How does an antibody hold on to a surface where acidic and basic side chains lie among exposed hydrophobic ones? Covering the greasy parts also strips water from the polar parts, and that cost has to be repaid. Our target, an HTH arsR-type domain-containing protein, poses this problem.

Here is the target sequence: MDAQQRNQLAALFHALADPTRLQILEHLKIGEHKVKDLTEHLGLAQSTVSAHLACLRDSELVSVRTQGRASMYSLNDSPQLEQVLSKAGELSRPGITAHHWNEQHPHAEAEK

And here is the starting antibody Fv: VH: QVQLQQSGPRLVRPSQTLSLTCAISGDSITTYKAIWSWIRQSPSRGLEWLGRTFGFNWVPNDYAVSVKSRITVNPDTSRNQFTLQLNSVTPEDTALYYCARTERASPRRKNRKFYWGQGTLVTVSS VL: QSALTQPASVSGSPGQSITISCTGTSSDIGGIDYVSWYQQHPDKAPKVLLYEVSKRPSGVSSRFSGSKSGNTASLTISGLQAEDQADYHCSSSPYDFELVFGGGTKLTVL

Antibody residues carry HC or LC, for heavy or light chain, and unlabelled residues belong to the target. Numbering is sequential along each chain. Nothing here is measured: the structures and effects on binding are computed, and are presumably reasonable guesses. Each design is compared with its parent, the best so far.

We begin with HC proline 107 to aspartate and LC tyrosine 34 to threonine. The proline rests against Glu32, Arg65 and Ser74, and the tyrosine hydrogen-bonds to the Glu32 backbone. Computed binding goes down. The complex cannot be modelled reliably, so no new contacts explain why.

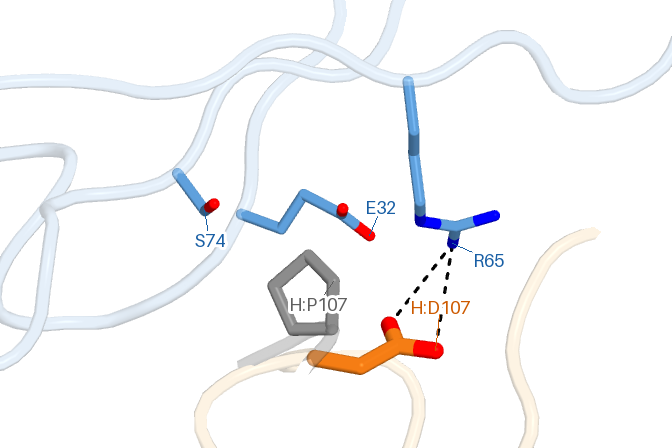
HC proline 107 to aspartate near Glu32, Arg65 and Ser74, with the old side chain gray, the new one orange and target residues blue. Throughout, dashed lines are the polar contacts of just the one model drawn; the description keeps to bonds found in a majority of the models.

Next come HC tryptophan 58 to tyrosine and HC arginine 109 to asparagine. The tryptophan covers Leu25, Glu26, Leu85 and Ser86 and hydrogen-bonds to Glu82, while the arginine pairs with Asp77. Predicted affinity is much lower, and no dependable structure emerges. Perhaps a smaller ring cannot span those leucines, though the lost charge may also matter.

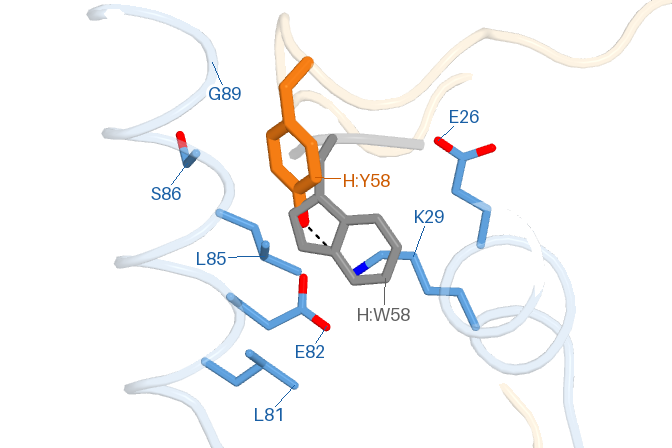
HC tryptophan 58 to tyrosine, beside Glu26, Glu82, Leu85 and Ser86.

Now take LC isoleucine 32 to tyrosine, where the old residue has no lasting contact with the target. Computed binding goes up, and this becomes the parent. The tyrosine lies against Asp37 and Met72 and hydrogen-bonds to Asp37 and the Lys34 backbone. Its reach and polar tip apparently outweigh hydrogen bonds lost by LC Asp33 and LC Tyr34.

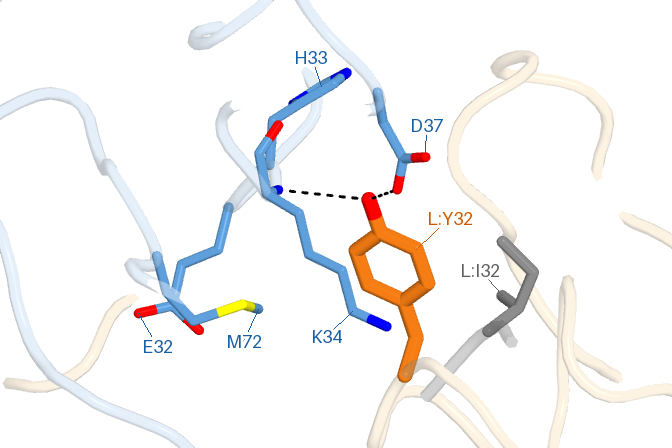
LC isoleucine 32 to tyrosine, with Lys34, Asp37 and Met72.

We then pair HC phenylalanine 56 to serine with HC arginine 104 to lysine. The phenylalanine touches Glu82 and Ser86; the arginine touches Lys29 and Ile30 and forms salt bridges with Asp77 and Glu82. Predicted affinity is about the same, so the parent stays. The lysine loses those bridges, but the serine hydrogen-bonds to Glu82 and HC Asn57 engages Ser86, possibly in compensation.

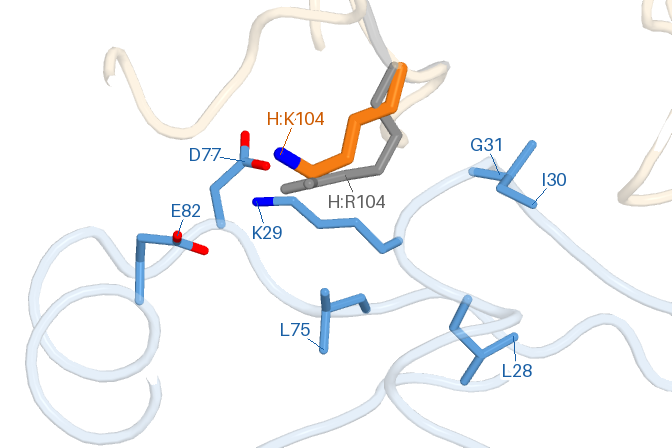
HC arginine 104 to lysine, among Lys29, Ile30, Asp77 and Glu82.

Consider HC phenylalanine 56 to leucine with LC tyrosine 95 to lysine. The first ring meets Glu82 and Ser86, the second Asp37. This design is superior by the score, and both replacements carry forward. The leucine only grazes the target, while the lysine keeps Asp37 and adds a salt bridge to Glu40. Charge pairing is a plausible cause, although HC Tyr32 also gains hydrogen bonds and neither replacement is tested alone.

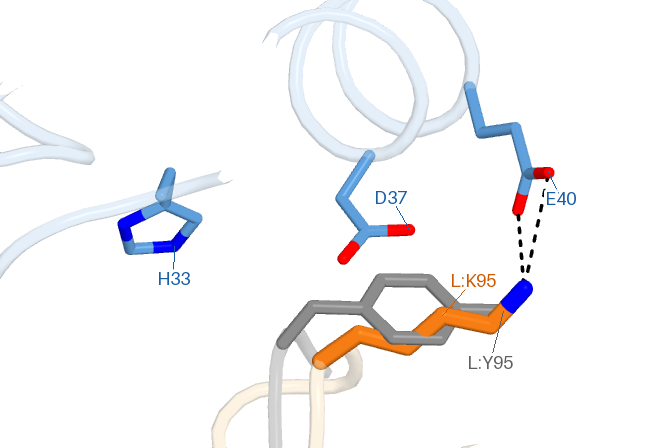
LC tyrosine 95 to lysine, near His33, Asp37 and Glu40.

What about HC asparagine 57 to phenylalanine and LC phenylalanine 97 to histidine? The asparagine hydrogen-bonds to the Ser86 backbone, and LC Phe97 contacts Ile30, His33 and His41. Computed binding goes down. The new phenylalanine reaches Leu85 but gives up the hydrogen bond, and the histidine retains only Ile30. Either loss could be responsible.

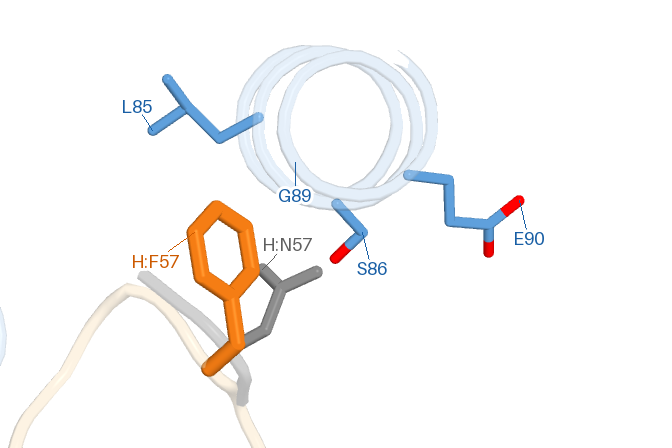
HC asparagine 57 to phenylalanine, beside Leu85, Ser86 and Gly89.

Another design combines HC asparagine 57 to tyrosine with LC glycine 31 to isoleucine. The asparagine sits on Ser86 and Gly89; the glycine just brushes Lys34, Gln67 and Met72. Predicted affinity is far lower. The tyrosine keeps only Gly89, and the isoleucine leans on Lys34. Losing Ser86 may hurt, as may placing a branched residue where the loop has glycine.

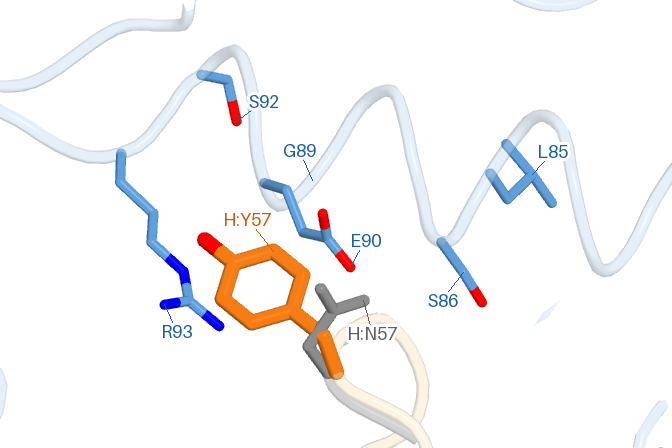
HC asparagine 57 to tyrosine, with Ser86, Gly89 and Glu90.

HC phenylalanine 54 to aspartate changes a ring lying against Lys29 and Ile30. Computed binding goes down sharply, with no trustworthy placement of the antibody. You might expect an acid to welcome that lysine, but the spot seems to need nonpolar contact with Ile30 and the lysine's hydrocarbon stem.

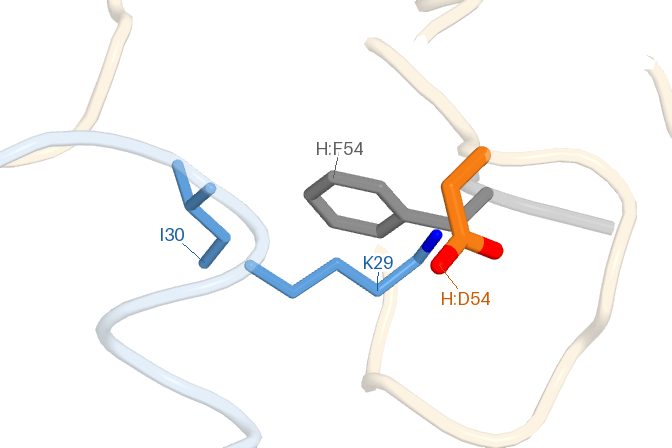
HC phenylalanine 54 to aspartate, next to Lys29 and Ile30.

We turn to HC tyrosine 32 to lysine and HC leucine 56 to tyrosine. The old tyrosine lies along Asp77, Ser78, Pro79 and Glu82, whereas the leucine hardly reaches the target. The design is far inferior by the score. Its geometry is uncertain, so lost ring packing and crowding at HC 56 are only guesses.

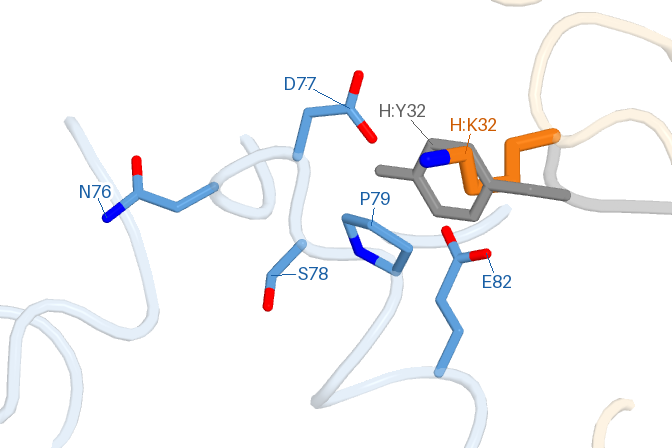
HC tyrosine 32 to lysine, by Asp77, Ser78, Pro79 and Glu82.

On the other chain, LC tyrosine 32 to methionine alters a residue touching His33, Lys34, Asp37 and Met72. Predicted affinity is much lower. Methionine merely skims Asp37, and the hydrogen bonds to Asp37 and Lys34 vanish. A flexible nonpolar chain apparently cannot stand in for the ring and its hydroxyl.

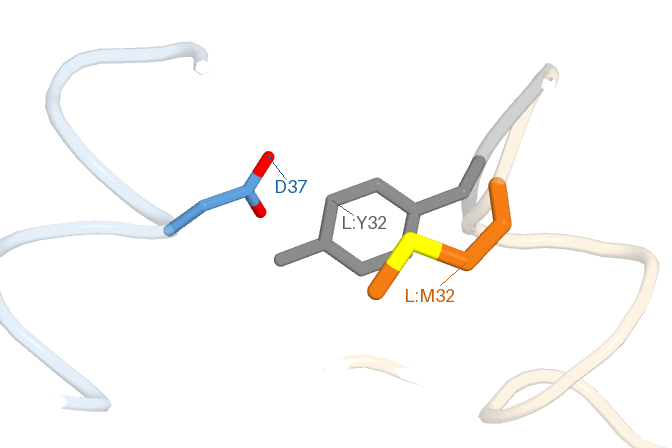
LC tyrosine 32 to methionine near Asp37, with the old binder laid onto the new pose.

Next are HC leucine 56 to proline and HC proline 60 to serine. The leucine is marginal to the interface, and the old proline rests on Glu26. Computed binding goes down. Neither new residue holds a contact, and HC Asn57 lets go of Serine 86, which suggests a reshaped loop.

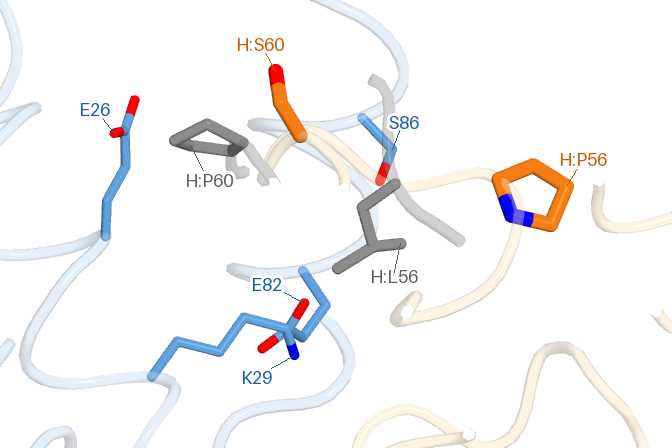
HC leucine 56 to proline and HC proline 60 to serine, with Glu26, Lys29, Glu82 and Ser86.

Now we have HC proline 60 to histidine and LC aspartate 96 to proline. The old proline contacts Glu26, and the aspartate scarcely meets His41. Predicted affinity is much higher, and both replacements enter the parent. The histidine hydrogen-bonds to Glu26 through side chain and backbone. LC Pro96 nestles against Ile30 and His33, its backbone bonding to His33 and His41. Both sites may contribute, as may removing an acid from a loop facing Asp37 and Glu40.

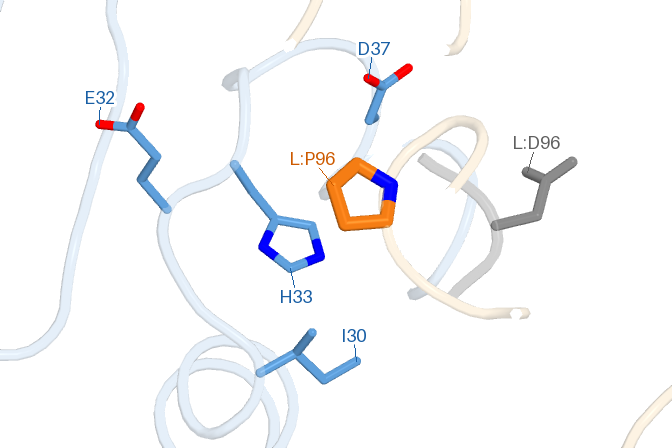
LC aspartate 96 to proline near Ile30 and His33, with the old binder superimposed on the new pose.

From there we try HC histidine 60 to arginine and HC alanine 105 to tryptophan. The histidine holds Glu26, and the alanine bonds backbone to backbone with Ile30. Computed binding is essentially unchanged, and neither is kept. Arginine makes a salt bridge with Glu26 and reaches His27, perhaps an even trade. Tryptophan simply preserves the backbone bond.

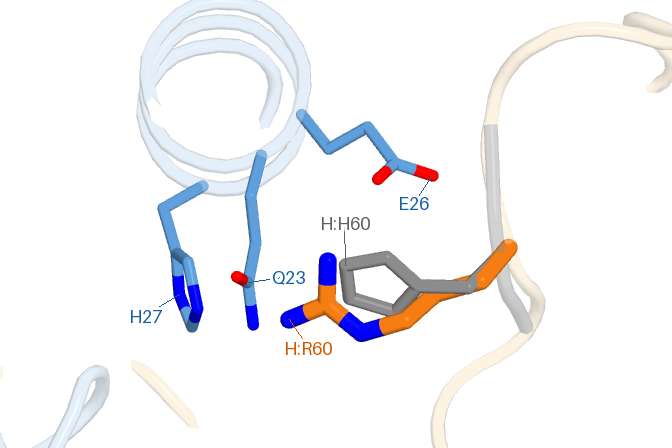
HC histidine 60 to arginine, alongside Gln23, Glu26 and His27.

Then come HC tyrosine 32 to aspartate and LC proline 96 to glycine. The tyrosine covers Asp77 through Pro79 and Glu82; the proline engages Ile30, His33 and His41. The design is about level by the score, so the parent stands. Aspartate sits near the like-charged Glu82 but bonds to Lys29 through its backbone, and glycine keeps the His33 bond. New contacts, including HC Ser106 with Asp77, may offset the lost packing.

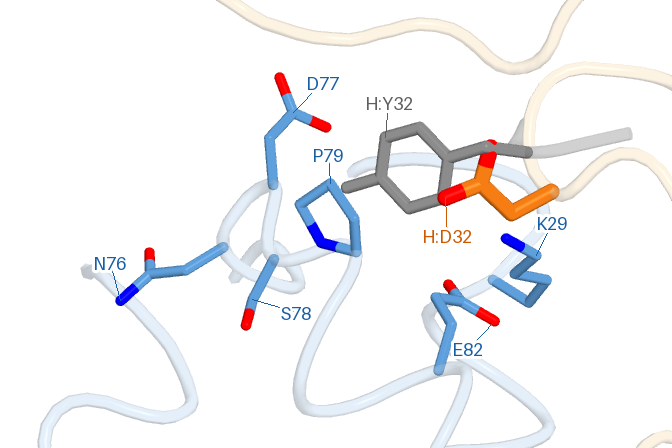
HC tyrosine 32 to aspartate, with Lys29, Asp77, Pro79 and Glu82.

Take HC histidine 60 to serine with LC lysine 95 to serine. The histidine contacts Glu26, and the lysine Asp37, Glu40 and His41. Predicted affinity is lower. HC Ser60 still hydrogen-bonds to Glu26 but loses the packing, while the Glu40 salt bridge and the LC loop's backbone bonds to His33 and His41 disappear. That loop may account for much of the drop.

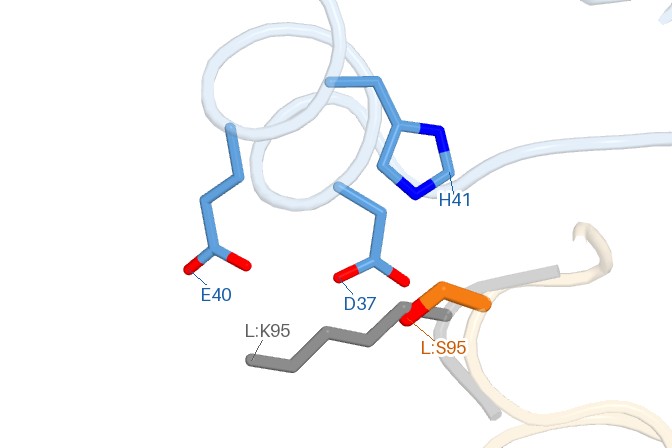
LC lysine 95 to serine, beside Asp37, Glu40 and His41.

We also examine HC asparagine 57 to histidine with LC tyrosine 34 to threonine. The old residues hydrogen-bond to the backbones of Ser86 and Glu32, respectively. Computed binding goes down. Histidine touches Ser86, Gly89 and Glu90 without that bond, and threonine finds no stable partner. Both missing bonds probably matter, although HC Trp58 also loses some packing.

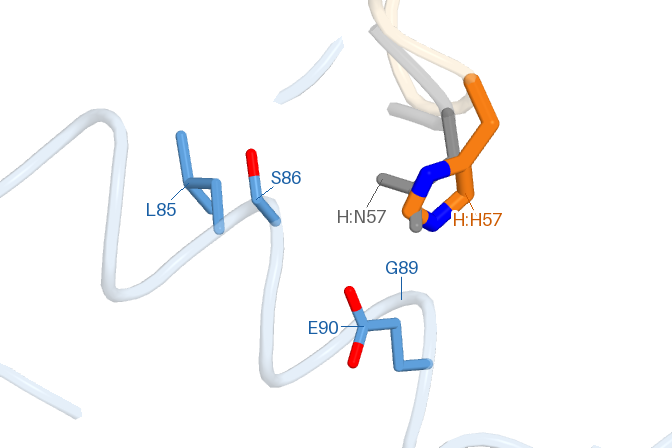
HC asparagine 57 to histidine, near Ser86, Gly89 and Glu90.

The best design therefore carries HC Leu56, HC His60, LC Tyr32, LC Lys95 and LC Pro96. Its predicted affinity is far higher than that of the start, and its interface is modelled with confidence.

Here is its sequence: VH: QVQLQQSGPRLVRPSQTLSLTCAISGDSITTYKAIWSWIRQSPSRGLEWLGRTFGLNWVHNDYAVSVKSRITVNPDTSRNQFTLQLNSVTPEDTALYYCARTERASPRRKNRKFYWGQGTLVTVSS VL: QSALTQPASVSGSPGQSITISCTGTSSDIGGYDYVSWYQQHPDKAPKVLLYEVSKRPSGVSSRFSGSKSGNTASLTISGLQAEDQADYHCSSSPKPFELVFGGGTKLTVL

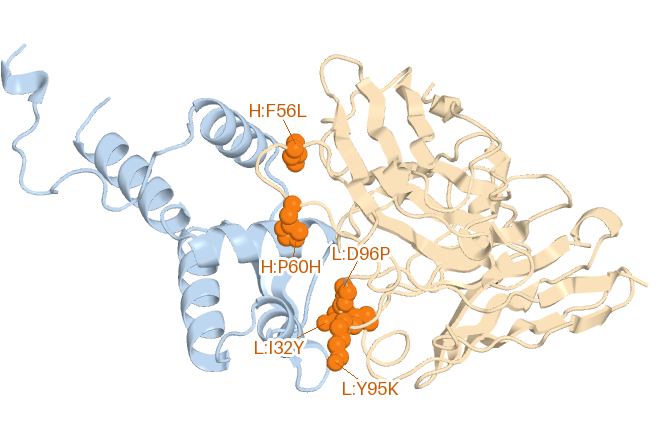
The whole final complex, with the target pale blue, the binder pale orange and side chains that differ from the start as orange spheres.

So what does this target want? The clearest predictions, from single replacements, favor tyrosine at LC 32, bonding to Lys34 and Asp37, and a nonpolar ring at HC 54, against Lys29 and Ile30. Paired replacements more tentatively favor tryptophan at HC 58 over the leucines, asparagine at HC 57 and tyrosine at LC 34 for the target's backbone, histidine or arginine at HC 60 for Glu26, and lysine at LC 95 for Glu40. At LC 96, proline or perhaps glycine lets the backbone reach His33.

The predictions argue against an acid at HC 54, methionine at LC 32 and, less certainly, rings at HC 57. Above all, they favor keeping good packing and hydrogen bonds over trading them for a charge that merely looks complementary.